The starting design is a 72-residue minibinder that lays three strands against its target, the UPF0102 protein DEO39_01935 from a Clostridiales bacterium.

Starting design: RSARAISRRRARRLARRIGARVRARAPPGARVRARLFEFDVDGRAVYVLFLAIRTGDERRSRAFELDADLDQ

Target: MTRNQDIGKHSEEYVAQYLERRGARILARNYSVHNVGEIDIICVYKEKILVIEVKSRDFRTRYGTPEESVTKSKQQKIMRTMLDYCRENDIRLECVSYYVAGVIHDEAGRILNVQFTSFI

In silico complex, binder last:
Amino acid sequence: MTRNQDIGKHSEEYVAQYLERRGARILARNYSVHNVGEIDIICVYKEKILVIEVKSRDFRTRYGTPEESVTKSKQQKIMRTMLDYCRENDIRLECVSYYVAGVIHDEAGRILNVQFTSFI
Amino acid sequence: RSARAISRRRARRLARRIGARVRARAPPGARVRARLFEFDVDGRAVYVLFLAIRTGDERRSRAFELDADLDQ
Repeated sequence: MTRNQDIGKHSEEYVAQYLERRGARILARNYSVHNVGEIDIICVYKEKILVIEVKSRDFRTRYGTPEESVTKSKQQKIMRTMLDYCRENDIRLECVSYYVAGVIHDEAGRILNVQFTSFI
Repeated sequence: RSARAISRRRARRLARRIGARVRARAPPGARVRARLFEFDVDGRAVYVLFLAIRTGDERRSRAFELDADLDQ
């Protein structure tokens, strides 16, 4: 579990830095609403608001069907959480897009690649 | 500022109408997905319509709250 915790923290930090390097501005990390849900990263890029869910995978594991990205239950919680964020920050929900950042790592935990996929 | 309340029945009808309109205007071969979310926000029902349009390798999506002003 310590290795998985370290990989998860490393992956989220990597994605945040990756986004900033590409011109995004991080608005929030680990934004949570009690008893509702949590969002890993919220950022703005070229006037678009992006909600990013970070998922770490070993390079030997193939990403399977779309259901392995973000479950429908998780999608519901993320959208519900984002409603609160938008209200608190006067952001129009129409300006928000939702992505999974799939972080692929090797056996030693080194990050090899990151891929973004919309998860609706 | 908050969206004006809409009933579940009206939200479903509006979502179907918007979905049909988007499909009618979509390019040939485009795939349109529409998903209606229902939430409880401070004791009131809130409805969000999510639309995704896939055309070849391009995918566009947006989500927006449904309210009575959209029900024309």

The binder's first strand rests Phe37 and Phe39 on the target helix bearing Gln76 and Met79. Its second strand meets the target's Leu83, Leu93 and Ile120, and its third pairs backbone to backbone with the target's Glu94. Structures here are computed, and every verdict on binding comes from a prediction about the interface, not a measurement.

## Trial 1: A52N

Binder Ala52, on the second strand, has no steady contact with the target. What does A52N do? The edit is predicted to be damaging, and the starting design remains the incumbent. The variant cannot be placed reliably, so contacts offer no explanation.

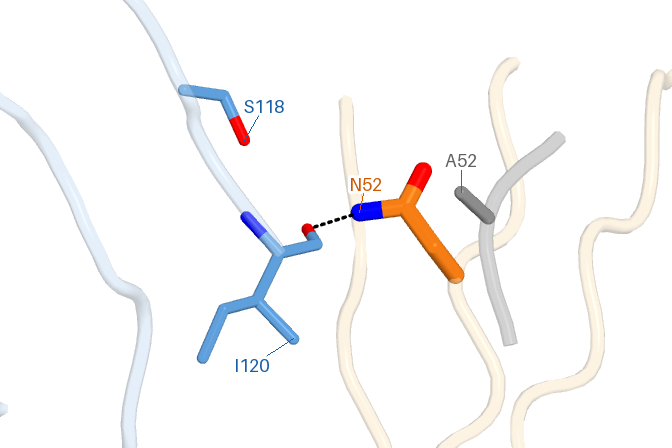
A52N with target Ser118 and Ile120; close-ups show the old side chain in gray, the new in orange and target residues in blue. Dashes in these pictures mark polar contacts in a single prediction; the description keeps to bonds found in a majority of the models.

## Trial 2: A63R

Binder Ala63 sits against target Met79 and shares a backbone hydrogen bond with target Glu94. How does A63R fare? It is expected to give a much weaker binder and is dropped. No dependable pose emerges; a long, charged side chain probably fits poorly beside the nonpolar methionine.

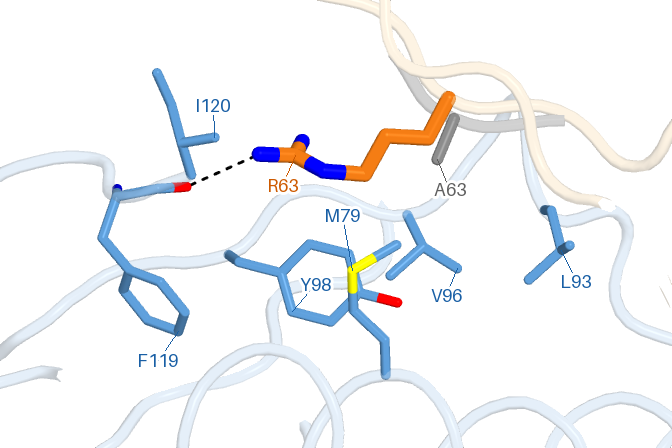
A63R with target Met79, Leu93, Val96 and Tyr98.

## Trial 3: R59A+S61N

On the binder's third strand, Arg59 hydrogen-bonds to target Ser118, while Ser61 grazes target Ser97. What follows from R59A+S61N? The pair is predicted to be advantageous and becomes the incumbent. Ala59 makes a backbone hydrogen bond to target Tyr99. Asn61 makes one to target Ser97, lies against that residue and Tyr98, and bonds to the latter's backbone. The asparagine's amide may help fasten the strand, though this trial cannot divide the credit.

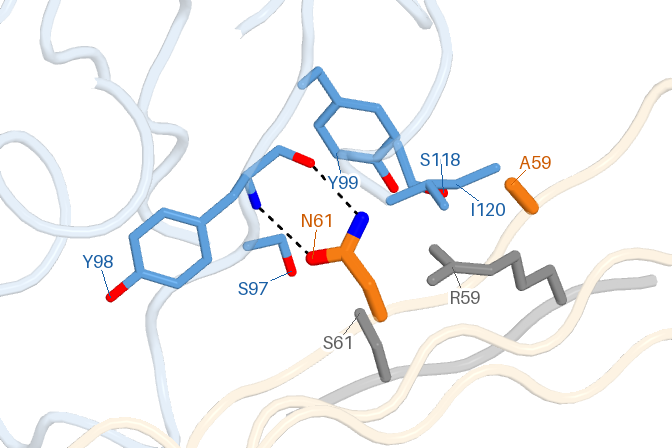
R59A+S61N with target Ser97, Tyr98, Tyr99 and Ser118.

## Trial 4: R62V

Binder Arg62 only brushes target Glu94 and Val96. What happens when R62V shortens it and removes its charge? The variant is expected to be a stronger binder and takes over as incumbent. Val62 settles against Glu94, and binder Glu38 regains a backbone hydrogen bond to target Gln76 lost in the previous trial. Valine's preference for strands may steady this segment.

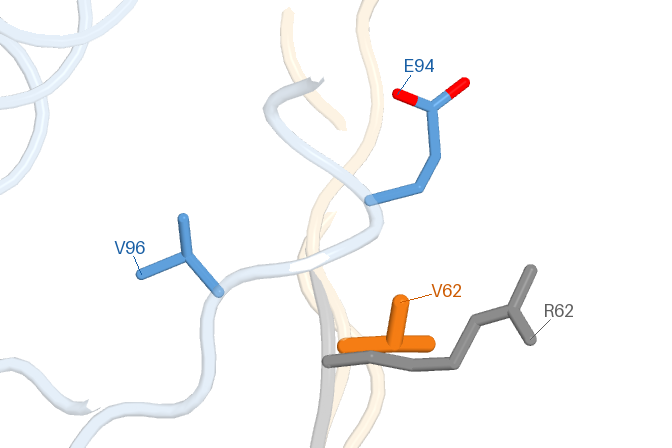
R62V with target Glu94 and Val96.

## Trial 5: R35K+F64M

Binder Arg35 hydrogen-bonds to target Gln75 and the Lys72 backbone, and leans on target Lys72 and Ile120. Binder Phe64 covers target Glu94. How does R35K+F64M compare? It is predicted to be severely damaging and is discarded. Lys35 keeps Gln75 and Ile120 but loses Lys72, while Met64 only skims target Leu93 and Glu94. Losing arginine's forked tip, the aromatic ring, or both could be responsible.

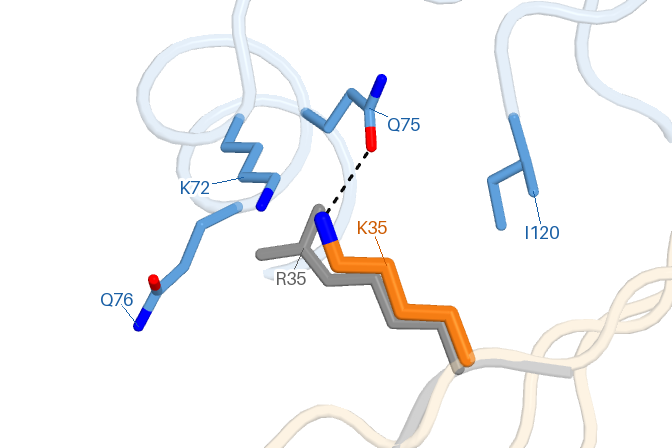
R35K with target Lys72, Gln75, Gln76 and Ile120.

## Trial 6: R44S

Binder Arg44 makes no lasting contact with the target. What comes of R44S? The edit is predicted to be tolerated, with essentially no change, and the incumbent stays. Ser44 makes no lasting contact either, suggesting that this side chain contributes little.

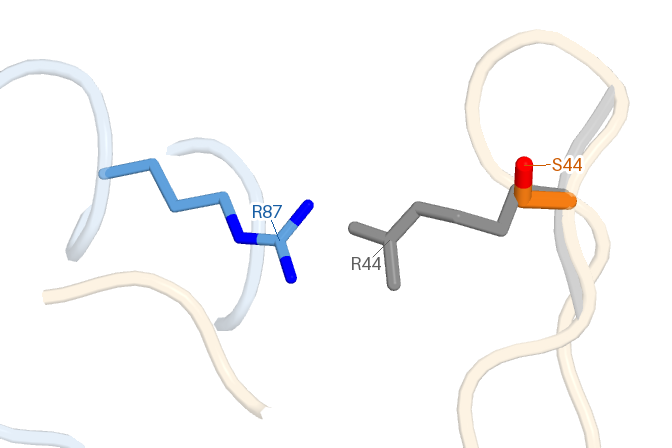
R44S with target Arg87.

## Trial 7: F37A+E65W

Binder Phe37 lies across target Gln75, Gln76 and Met79, while binder Glu65 just reaches target Leu93. What does F37A+E65W yield? A far weaker binder is expected, so neither edit is kept. Its placement is uncertain. Removing the ring probably leaves a gap over the helix, but the bulky tryptophan may also interfere.

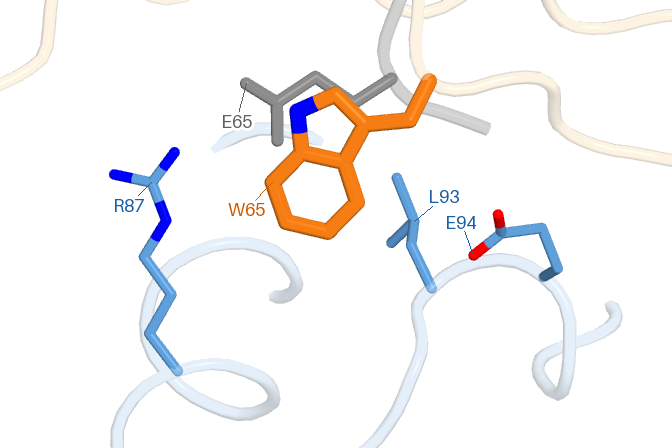
E65W with target Arg87, Leu93 and Glu94, the variant laid onto the earlier design's pose.

## Trial 8: V41W+V48I

Binder Val41 lightly touches target Arg80 and Arg87, and binder Val48 nestles among target Met79, Leu83 and Leu93. What if V41W+V48I enlarges both? The pair is predicted to be highly damaging and is set aside. No reliable pose is found; crowding at either position is plausible.

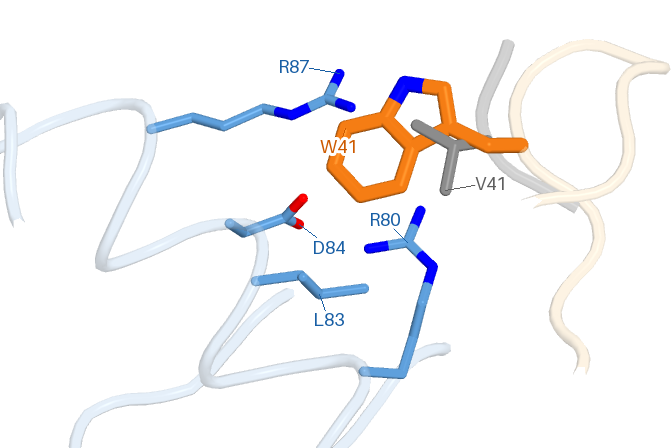
V41W with target Arg80, Leu83, Asp84 and Arg87.

## Trial 9: R60H+N61G

Binder Arg60 grazes target Tyr99, while binder Asn61 now hydrogen-bonds to target Ser97, Tyr98 and Ser118. Where does R60H+N61G lead? The variant is expected to be a weaker binder, and the incumbent holds. His60 still grazes Tyr99, and binder Ala59 gains contact with Ser118, but Gly61 merely skims target Val96 and Ser97. The lost hydrogen bonds are a likely cause, though histidine may share the blame.

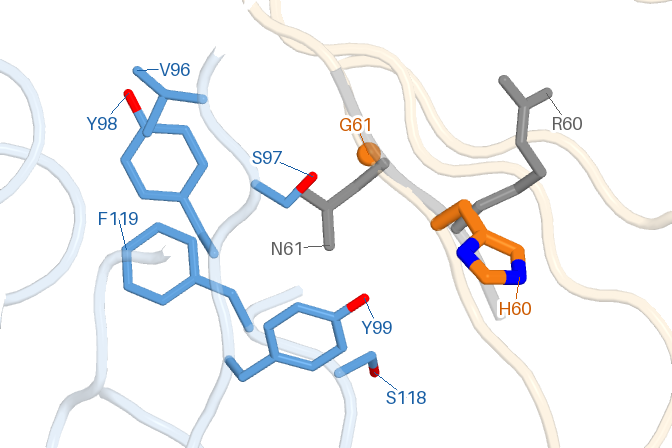
R60H+N61G with target Val96, Ser97, Tyr98, Tyr99 and Ser118.

## Trial 10: V41E

Binder Val41 is in slight contact with target Arg80 and Arg87. What does V41E do by putting an acid there? It is predicted to be strongly damaging and is rejected. A salt bridge might seem available, but the binder has no trustworthy pose. Perhaps glutamate supports the strand less well than valine.

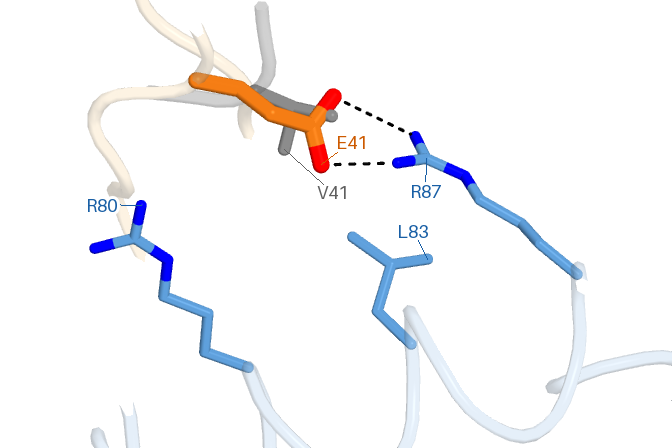
V41E with target Arg80, Leu83 and Arg87.

## Trial 11: F37L

The ring of binder Phe37 covers target Gln75, Gln76 and Met79. How does F37L, which keeps the position hydrophobic, perform? The result is expected to be a much weaker binder, so phenylalanine stays. With no settled pose, the reason is an inference: leucine may lack the broad, flat face needed to span these residues.

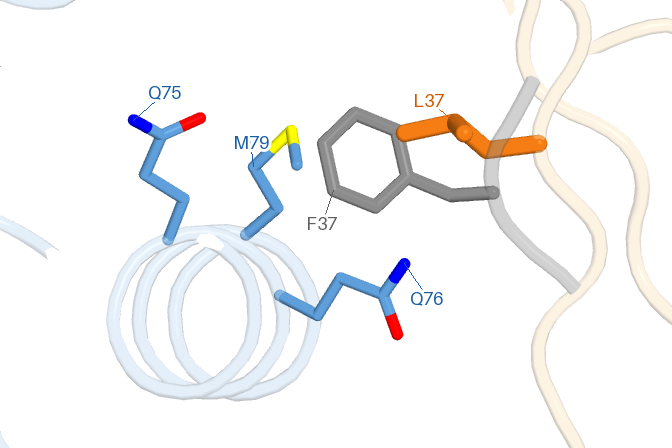
F37L with target Gln75, Gln76 and Met79.

## Trial 12: F37P

What about F37P, at the same binder position over target Gln75, Gln76 and Met79? This edit is predicted to be very damaging and is not kept. The variant cannot be positioned with confidence. Proline removes both the aromatic surface and a backbone hydrogen-bond donor, so it may also distort the strand.

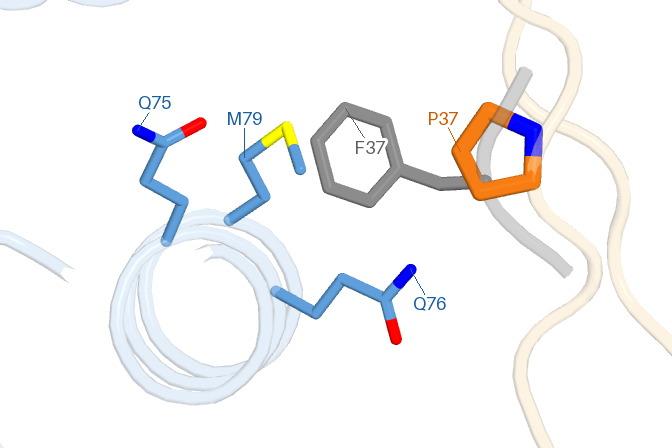
F37P with target Gln75, Gln76 and Met79.

## Trial 13: N61D

Binder Asn61 bonds to target Ser97, Ser118 and the Tyr98 backbone. What happens when N61D turns its amide into an acid? A far weaker binder is expected, and asparagine is retained. Asp61 only brushes target Val96 and Ser118. Elsewhere, binder Arg35 loses its bond to target Lys72 and its contact with Ile120, while binder Phe37 trades target Gln75 for Ile120. Aspartate's charged side chain cannot donate a hydrogen bond to a backbone carbonyl, which probably matters more than its similar shape.

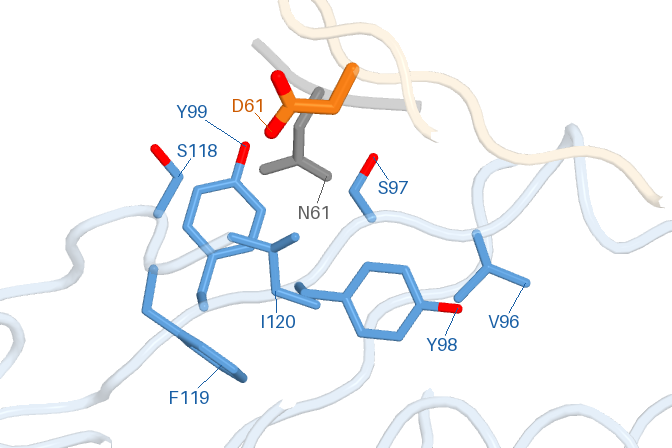
N61D with target Val96, Ser97, Tyr98 and Ser118.

## Trial 14: R60N

Binder Arg60 makes glancing contact with target Tyr99. What is the effect of R60N? It is predicted to be sharply damaging, leaving the incumbent in place. Asn60 instead grazes target Lys48, and binder Arg35 comes off target Ile120. These small shifts do not explain so large an effect.

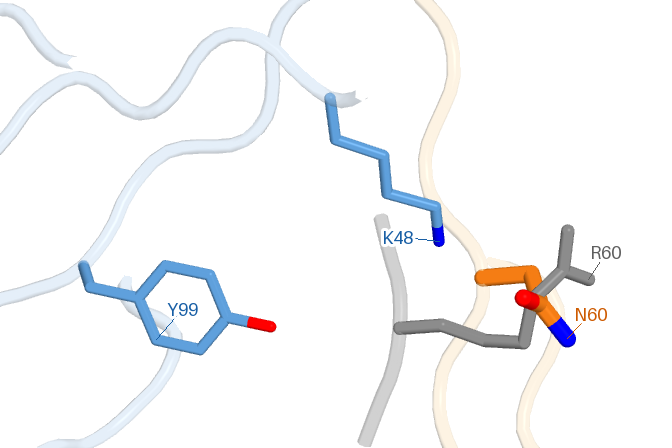
R60N with target Lys48 and Tyr99.

## Trial 15: F37I

F37I puts a strand-favoring hydrophobic residue where binder Phe37 meets target Gln75, Gln76 and Met79. How does it fare? The variant is expected to be a much weaker binder and is dropped. Like the other variants lacking Phe37, it has no dependable pose, suggesting that the ring's size and shape matter beyond hydrophobicity.

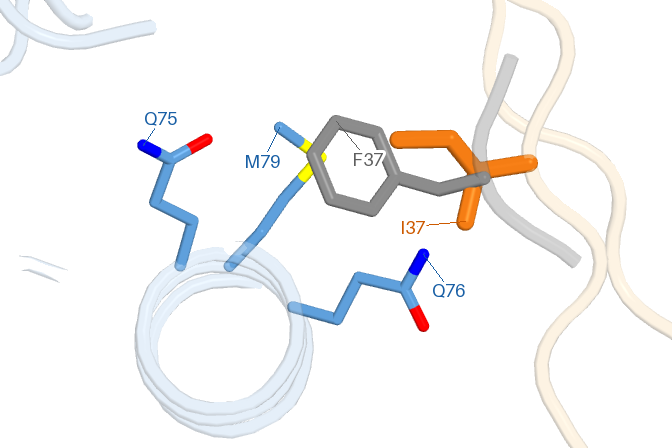
F37I with target Gln75, Gln76 and Met79.

## Trial 16: T55V+R60S

Binder Thr55 has no steady target contact, and binder Arg60 skims target Tyr99. What does T55V+R60S bring? The pair is predicted to be advantageous and becomes the incumbent. Val55 stays clear of the target, and Ser60 still skims Tyr99. Binder Phe37 adds contact with target Ile120, while binder Ala63 loses its backbone bond to target Glu94. A subtle reseating is possible, but the contacts give no clear reason, and neither edit can be credited alone.

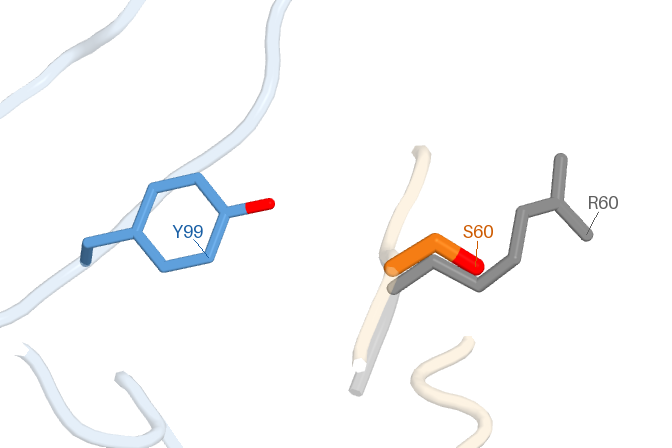
R60S with target Tyr99.

## Trial 17: V48W+E65M

Binder Val48 rests on target Met79, Leu83 and Leu93, and binder Glu65 brushes that last leucine. How does V48W+E65M turn out? It is expected to make a far weaker binder and is discarded. Its pose is unresolved. Tryptophan may overfill the space valine occupies, although the methionine's part is unknown.

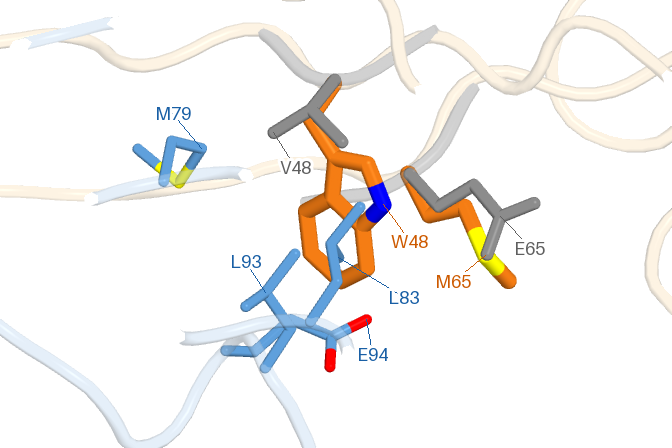
V48W+E65M with target Met79, Leu83, Leu93 and Glu94, the variant laid onto the earlier design's pose.

## What the target wants

The best design comes from trial 16 and carries T55V+R59A+R60S+S61N+R62V. It is expected to be a much stronger binder than the start, and its interface is predicted with confidence.

Final design: RSARAISRRRARRLARRIGARVRARAPPGARVRARLFEFDVDGRAVYVLFLAIRVGDEASNVAFELDADLDQ

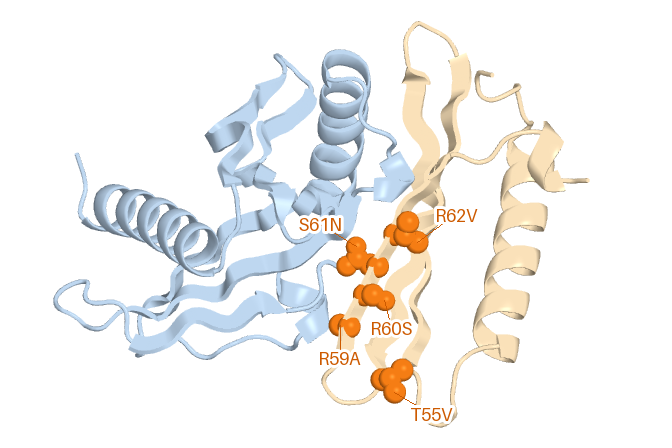
The final complex, with the target in pale blue, the binder in pale orange and side chains that differ from the start as orange spheres.

The predictions favor a nonpolar center around target Met79, Leu83, Leu93 and Ile120. The clearest requirement there is the binder's Phe37, whose ring cannot be exchanged for leucine, isoleucine or proline. Binder Phe39 and Phe50 add aromatic contact but are untested. Compact side chains appear to suit binder positions 48 and 63, though Val48 is only ever edited in pairs.

Around that center, the predictions favor an amide at binder position 61 to bond with the target's Tyr98 backbone, and valine at 62 against target Glu94. They also favor keeping binder Arg35 and Phe64 together, facing target Lys72 and Glu94 respectively. In the final model, binder Asp42 adds a salt bridge to target Arg87.

On the binder, the predictions argue against acids at 41 and 61, arginine at 63, asparagine at 52 and 60, and enlarging 41 and 48 together.